# Nanobody variants against a Bacteroidota four helix bundle protein

The target was a four helix bundle protein from Bacteroidota.

Target sequence, possibly one domain of the protein: MAFSNFKKWAAYAKSFKLATDIFRLSISFPKEEKYSLTDQVRRSSRSVCANLAEAFWKRRYPKHFVSKLTDCAGENAETQVWLDFALQSGYITEESHNALTRQAEEVGRLLTWMMNNPQQFELRK

Starting nanobody (VHH), numbered sequentially along the chain: EVQLLESGGGEVQPGGSLRLSCAASGFTISDNIMSWYRQAPGKQREWVSTILWDGTLDYAESVKGRFTISRDNAKNTLYLQMSSLRAEDTAVYYCAAYVFLGGPGDAQNYWGQGTLVTVKP

Folding the sequences together gives this model.
């Protein structure tokens, strides 16, 4: 793994793809949601990526690393809540909701794995 | 019951090759995260390689280019092909599984008993 390259983490790659898929889908959301649901789901999904980048620099301290990954998990769960509202409000199809929810679940599994195996991600062995 | 049984360890000359196997039972390896770790005498256990459910894989820098992780889903078996072996690769090698048990947040680490690899100096 490259010394300064959190972008090669599976969790980062999958959360980045999820956030970009959400952005593209949310372009069609009603203008009424521009500063509410649309803003919130874009913010939370992107925050998973940003918090992973922060966690990268906390790897030397496993407890701090895990704590930051908990922030990632929180934002990922929040994203799922917003996707549920988008479905319920009729902004996305059931098919799109299922696809995005499965992506978020994979991100969650990777985050849980990283939190429970922090030594694997230490800066120096 | 989850079980992991490593095999394939032995003695080998520097530059040689070995293939380790880990037969898994009690869960499906292709639905979970599978890893190899190793522990040299007097040292802490260190991560070697991981393969995810979707086939994504990664390696510790010390083994990259020399070791290959793979799996046979039909046999529910994980492999580690080791080549260009060096004295510092001498260790007990452990198969590890991070198994998702079905509930939200339910996951557990499981470990095999290990298989010894000795690379002669």
């Amino acid at each position: 793994m490259a010394f300064s390259n959190f972008k090669k983490w599976a969790a980062y790659a999958k959360s980045f793809k999820l956030a970009t898929d959400i952005f593209r889908l949310s372009i069609s959301f009603p203008k009424e949601e521009k500063y509410s649901l649309t803003d919130q789901v874009r913010r939370s999904s992107r925050s998973v990526c940003a918090n992973l980048a922060e966690a990268f620099w906390k790897r030397r301290y496993p407890k701090h690393f895990v704590s930051k990954l908990t922030d990632c998990a929180g934002e990922n769960a929040e994203t799922q809540v917003w996707l549920d509202f988008a479905l319920q409000s009729g902004y996305i199809t059931e098919e799109s909701h299922n696809a995005l929810t499965r992506q978020a679940e994979e991100v969650g599994r990777l985050l849980t794995w990283m939190m429970n195996n922090p030594q694997q991600f230490e800066l120096r062995k | 019951e989850v079980q992991l049984l490593e095999s394939g360890g032995g003695e080998v000359q520097p530059g040689g090759s070995l293939r380790l196997s880990c037969a898994a039972s009690g869960f499906t390896i292709s639905d979970n995260i599978m890893s190899w770790y190793r522990q040299a005498p007097g040292k802490q256990r260190e991560w070697v390689s991981t393969i995810l459910w979707d086939g994504t894989l990664d390696y510790a820098e010390s083994v990259k280019g020399r070791f290959t992780i793979s799996r046979d889903n039909a046999k529910n078996t994980l492999y580690l092909q080791m080549s260009s072996l060096r004295a510092e690769d001498t260790a007990v090698y452990y198969c590890a599984a991070y198994v998702f048990l079905g509930g939200p947040g339910d996951a557990q680490n499981y470990w095999g008993q290990g298989t010894l690899v000795t690379v002669k100096p």

All structures and binding changes described here were computed by a model, not measured.

## Step 1: W53S

In the binder's CDR2, W53 hydrogen-bonded to target E106 and lay against E106, R109 and L110. Swapping it for serine had a strongly negative predicted effect, and the starting design remained the parent. The model could not place the variant reliably, probably because serine was too small to cover three helix residues as the indole had.

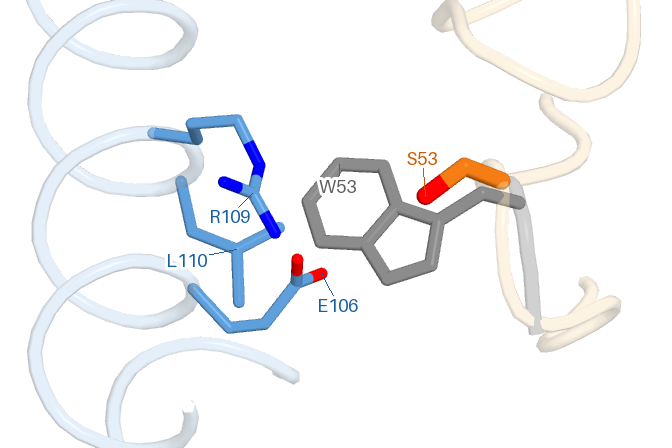
W53S beside target E106, R109 and L110, with the old side chain in gray, the new one in orange and target residues in blue. Here and below, any dashes link polar atoms that lie close in one sampled model; only those that persist from model to model count as bonds in the text.

## Step 2: W53V/N109Y

Valine replaced W53, while tyrosine replaced N109, a CDR3 residue that hydrogen-bonded to target N117. By the model, the pair was far less likely to bind than the parent. No dependable pose emerged. Losing the broad ring at 53 may have been enough, but the tyrosine's share could not be separated.

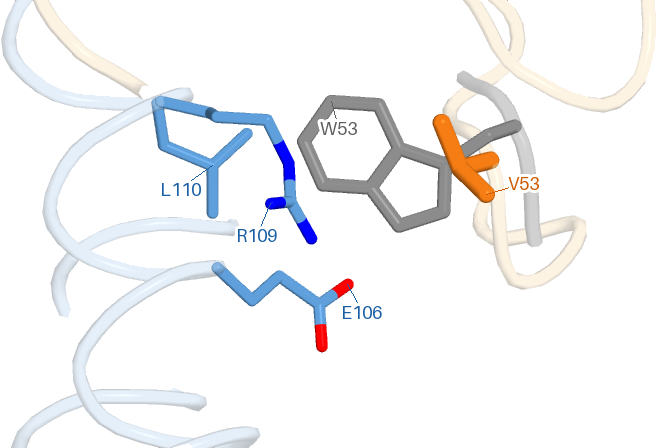
The W53V swap with target E106, R109 and L110.

## Step 3: D31Y

D31 in CDR1, which only grazed target R109, became tyrosine. The predicted effect was large and negative. Y31 found no lasting partner on the target, and the contacts did not explain so steep a cost at so peripheral a position.

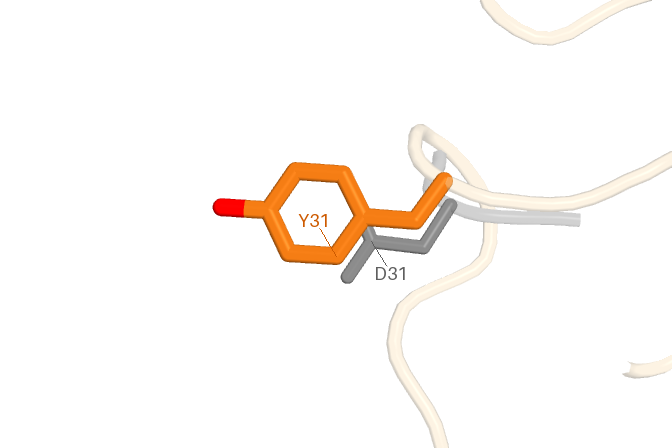
The D31Y swap, with no target residue near enough to draw.

## Step 4: I33V/W53H

This step shortened I33, a CDR1 residue resting against target W113, and put histidine in place of W53. The variant came out much less likely to bind in the model, which found no convincing arrangement for the complex. Both swaps removed nonpolar surface, a plausible cause, though neither was tested alone.

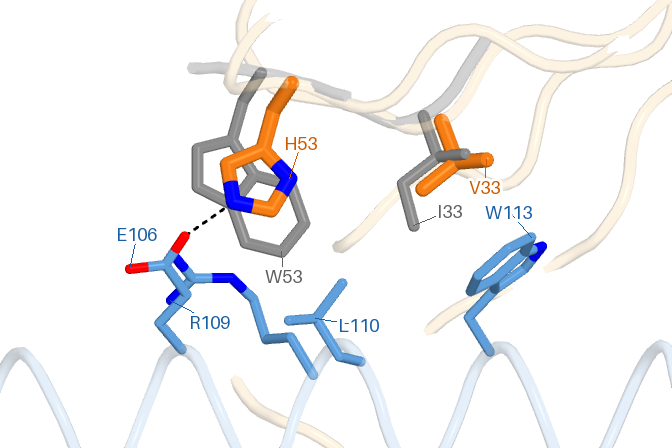
W53H and I33V with target E106, R109, L110 and W113.

## Step 5: D58Y

Tyrosine replaced D58 in CDR2, where the aspartate had made only glancing contact with target M1. The predicted effect was positive, and this variant became the parent.

Y58 hydrogen-bonded to the backbone of target A10. Binder S35 and W47 also gained hydrogen bonds to target Q120, while binder L52 lost its packing against target L110. The longer side chain probably reached backbone that aspartate could not, adding an anchor near the target's N-terminus.

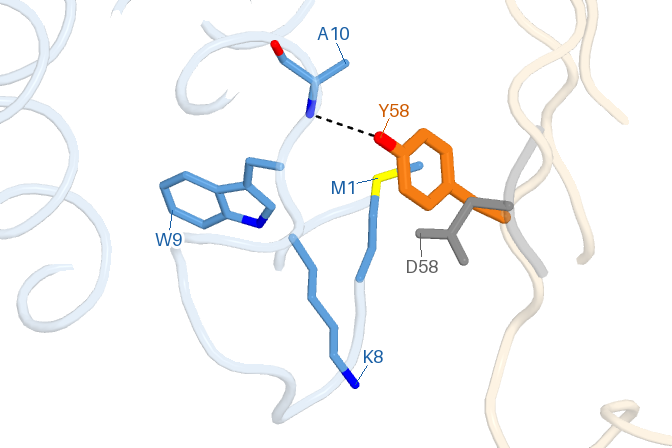
The D58Y swap with target M1, K8, W9 and A10.

## Step 6: Y98E

Y98 in CDR3 lay across target T112, W113 and N116, with hydrogen bonds to N116 and the T112 backbone. With glutamate there, the model judged binding far less likely.

E98 still touched target W113 and N116 and hydrogen-bonded to N116 and N117, but it no longer reached T112. Binder S35 and N109 lost their hydrogen bonds, although some packing appeared elsewhere. Polar contacts apparently could not replace an aromatic face, and partly burying a charge may have added to the cost.

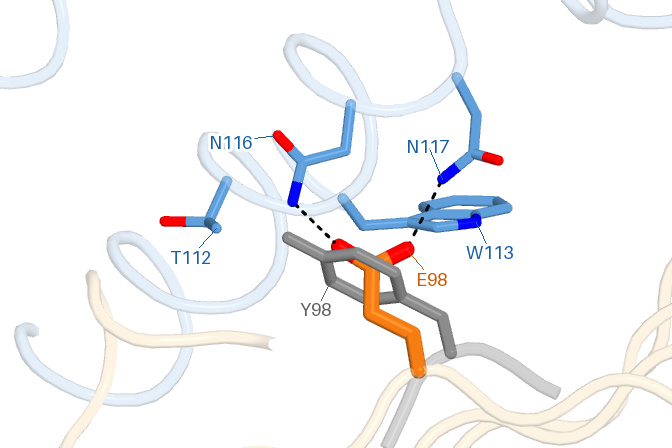
The Y98E swap with target T112, W113, N116 and N117.

## Step 7: D54Y

The CDR2 residue D54, which formed a salt bridge with target K14, was changed to tyrosine. This had a negative predicted effect. Y54 leaned against K14, and neighboring binder W53 lost its hydrogen bond to target E106. Packing along the lysine seemed a poor trade for pairing with its charge.

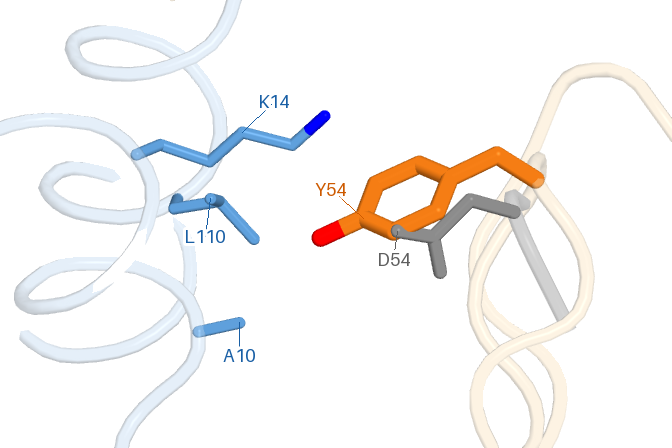
The D54Y swap with target A10, K14 and L110.

## Step 8: L52D

Aspartate took the place of L52, a CDR2 residue that sat against target W113. By the model, binding became far less likely. D52 only skimmed target A10 and L110, and the hydrogen bond from binder W53 to target E106 disappeared again. The likely problem was a carboxylate, which is costly to strip of water, where leucine had covered a nonpolar ring.

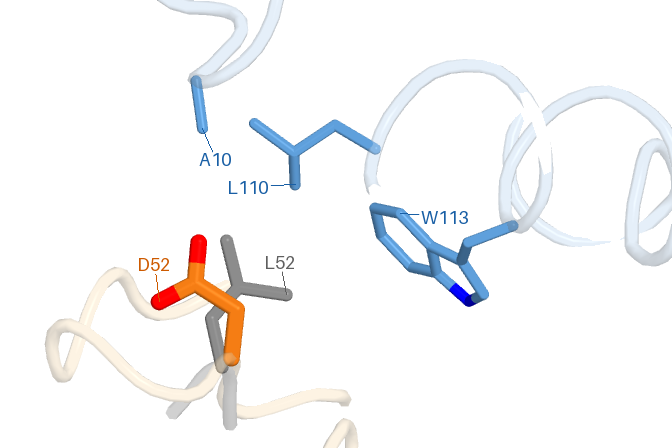
The L52D swap with target A10, L110 and W113.

## Step 9: Y98N/N109H

Two CDR3 residues changed together: Y98, which covered target T112, W113 and N116, and N109, the partner of target N117. Their joint predicted effect was strongly negative.

N98 made only faint contact with target W113 and N117, as did H109 with N117. Among other shifts, binder Y37 traded target Q119 for N117, and binder S35 lost its bond to target Q120. As with Y98E, the missing ring was a reasonable suspect, though H109 may have contributed.

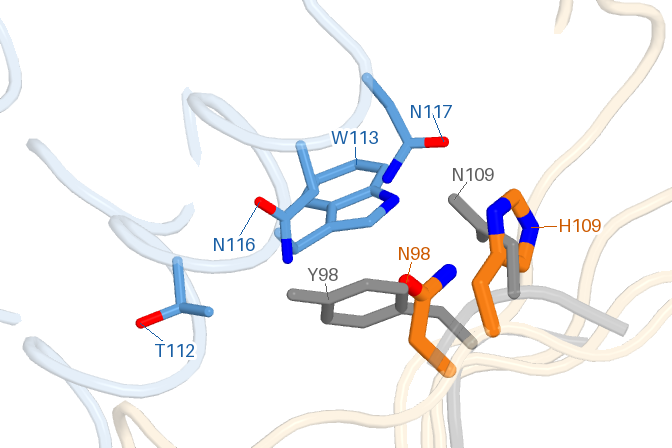
Y98N and N109H with target T112, W113, N116 and N117.

## Step 10: Y98F

This swap removed just the hydroxyl from Y98, the residue hydrogen-bonded to target N116 and the T112 backbone. The model found the variant more likely to bind, so Y98F joined D58Y in the parent.

F98 kept the packing against target T112, W113 and N116 without either hydrogen bond. Binder L52 regained target L110, while binder S35 and Y37 lost their contacts with target Q120 and Q119, respectively. The ring therefore appeared to be what mattered at 98. The hydroxyl's bonds may not have repaid the cost of taking it out of water.

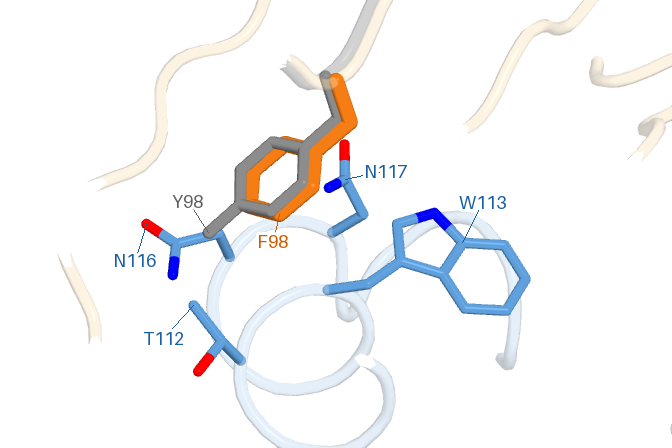
The Y98F swap with target T112, W113, N116 and N117.

## Step 11: F100H

F100 in CDR3 rested on target R109 and was exchanged for histidine. The predicted effect was sharply negative. H100 still lay against R109, so the contacts alone did not account for the drop. One possibility was that a smaller, more polar ring made a poorer partner for arginine's flat, positively charged end.

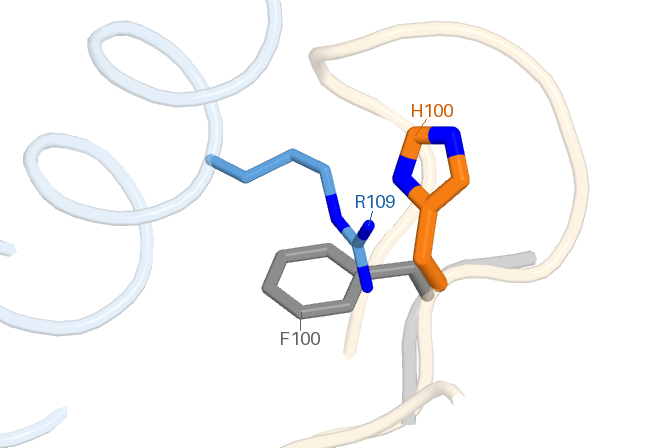
The F100H swap with target R109.

## Step 12: L101Y

Tyrosine replaced L101, a CDR3 residue with no persistent contact on the target. The predicted effect was essentially neutral, and the parent kept leucine. Y101 did not engage the target either, which suggested that this side chain lay outside the working interface.

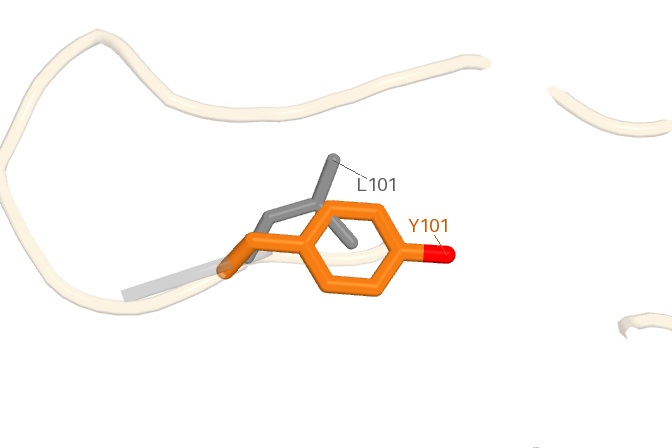
The L101Y swap, with no target residue close enough to show.

## Step 13: N109L

Binder N109 was now changed alone, with leucine replacing the amide that hydrogen-bonded to target N117. By the model, the variant was about as likely to bind as the parent, and it was not carried forward.

L109 only brushed N117. Binder W47 gained a hydrogen bond to target Q120, and binder D54 sat near the like charge of target E106. The bond to N117 seemed to be worth little, or its loss was offset elsewhere.

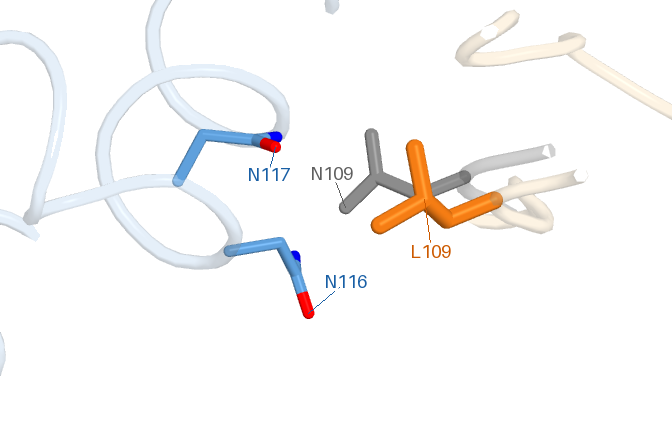
The N109L swap with target N116 and N117.

## Step 14: F98S/A107S

Serine went into two CDR3 positions: F98, which spanned target T112, W113 and N116, and A107, which scarcely reached T112. The model rated the result much less likely to bind.

S98 had only marginal contact with target W113 and N117. S107 added a hydrogen bond to target N116, and binder W47 and F100 picked up packing against target M1 and T112, respectively. The two swaps were not separated, but the result matched every other variant lacking a ring at 98.

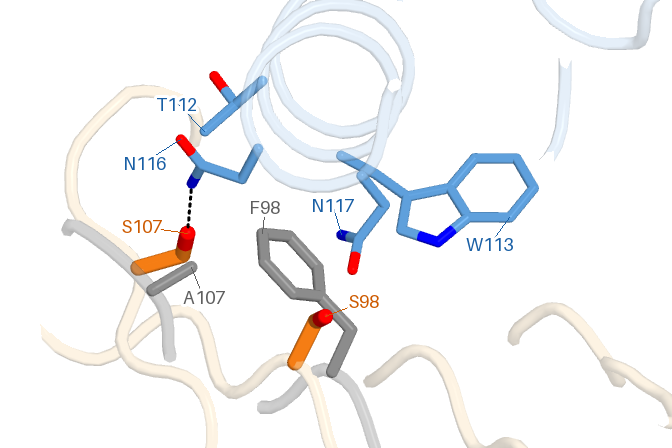
F98S and A107S with target T112, W113, N116 and N117.

## Step 15: Y58F

In the parent, Y58 touched target F3 and hydrogen-bonded to the backbone of target K8 and A10. Removing its hydroxyl had a negative predicted effect.

F58 packed against A10 with neither bond. Binder T50 also lost its hydrogen bond to target Q120, and binder L52 came away from target W113. Unlike the hydroxyl at 98, this one appeared useful, probably because it tied the ring to the target's backbone.

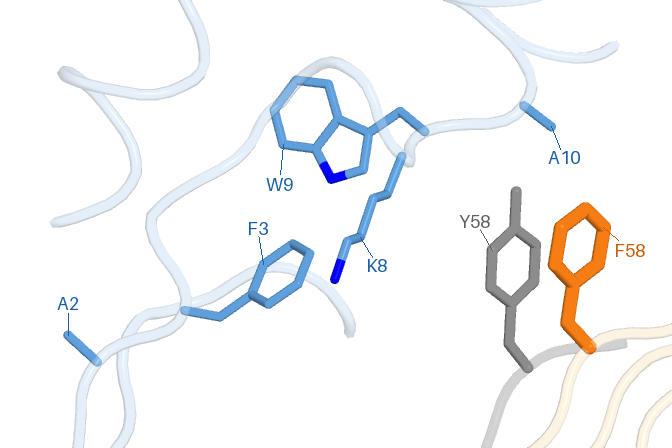
The Y58F swap with target A2, F3, K8, W9 and A10.

## Step 16: I33W

I33, the CDR1 contact with target W113, was enlarged to tryptophan. Binding was far less likely by the model, which could not settle on a pose. The indole probably did not fit a space that isoleucine shared with the other binder residues around W113.

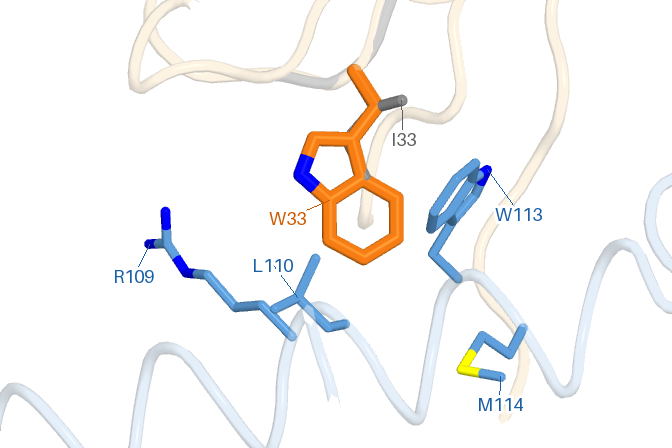
The I33W variant laid onto the parent's pose, with target R109, L110, W113 and M114.

## Step 17: D31T/L57I

Threonine replaced D31 in CDR1, at the fringe of target R109, and isoleucine replaced L57 in CDR2, which had no stable target contact. The predicted effect was positive, and both swaps were kept.

Neither new residue held a contact with the target. Elsewhere, binder S35 regained its hydrogen bond to target Q120, binder Y37 again bonded to and packed against target Q119, and binder L52 lost target L110. An indirect effect on loop shape was possible, but the contacts gave no direct explanation, and neither swap could be credited alone.

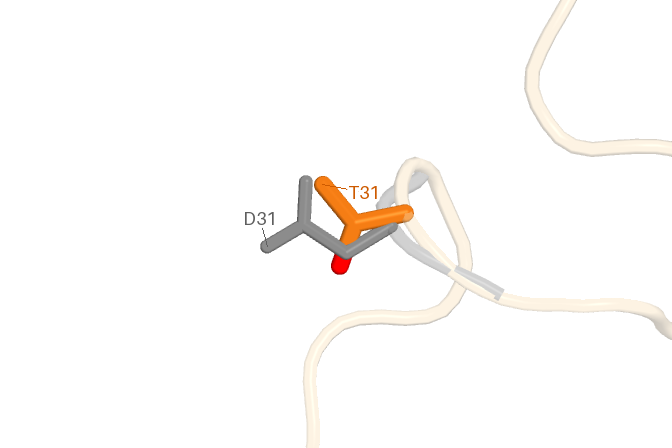
The D31T swap, with no target residue within drawing range.

## The design with D31T/L57I/D58Y/Y98F

The best design overall came from step 17: EVQLLESGGGEVQPGGSLRLSCAASGFTISTNIMSWYRQAPGKQREWVSTILWDGTIYYAESVKGRFTISRDNAKNTLYLQMSSLRAEDTAVYYCAAFVFLGGPGDAQNYWGQGTLVTVKP

By the model, it was far more likely to bind than the starting nanobody, and its interface was predicted with confidence.

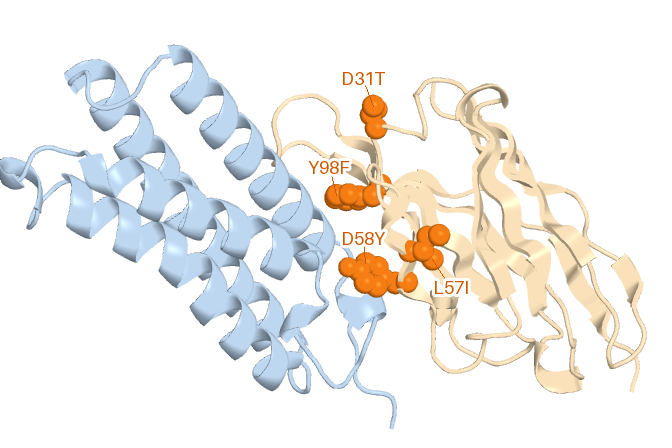
The whole final complex, with the target in pale blue, the binder in pale orange and the side chains that differ from the start as orange spheres.

## What the target wants from a binder

The predictions favored close, mostly nonpolar packing around target W113, supplied by binder I33, T50, L52, Y58 and F98. Position 98 did best with an aromatic ring, and phenylalanine outranked tyrosine. Along the same target helix, the model preferred tryptophan at binder 53, over E106, R109 and L110, and phenylalanine at binder 100, against R109. Binder P104 also met this helix but was never varied.

The favored polar contacts were specific: a tyrosine hydroxyl at 58 for the backbone of target K8 and A10, and aspartate at 54 for target K14. Binder S35, Y37, W47 and T50 hydrogen-bonded to target Q120, though no swap tested them. Binder positions 101 and 109 each tolerated a swap, and T31 and I57 were favored as a pair.

The predictions argued against shrinking W53, removing the ring at 98, or putting an acid at 52 or histidine at 100. They also disfavored giving up the charge at 54 or the hydroxyl at 58, and adding a bulky aromatic at 31 or 33.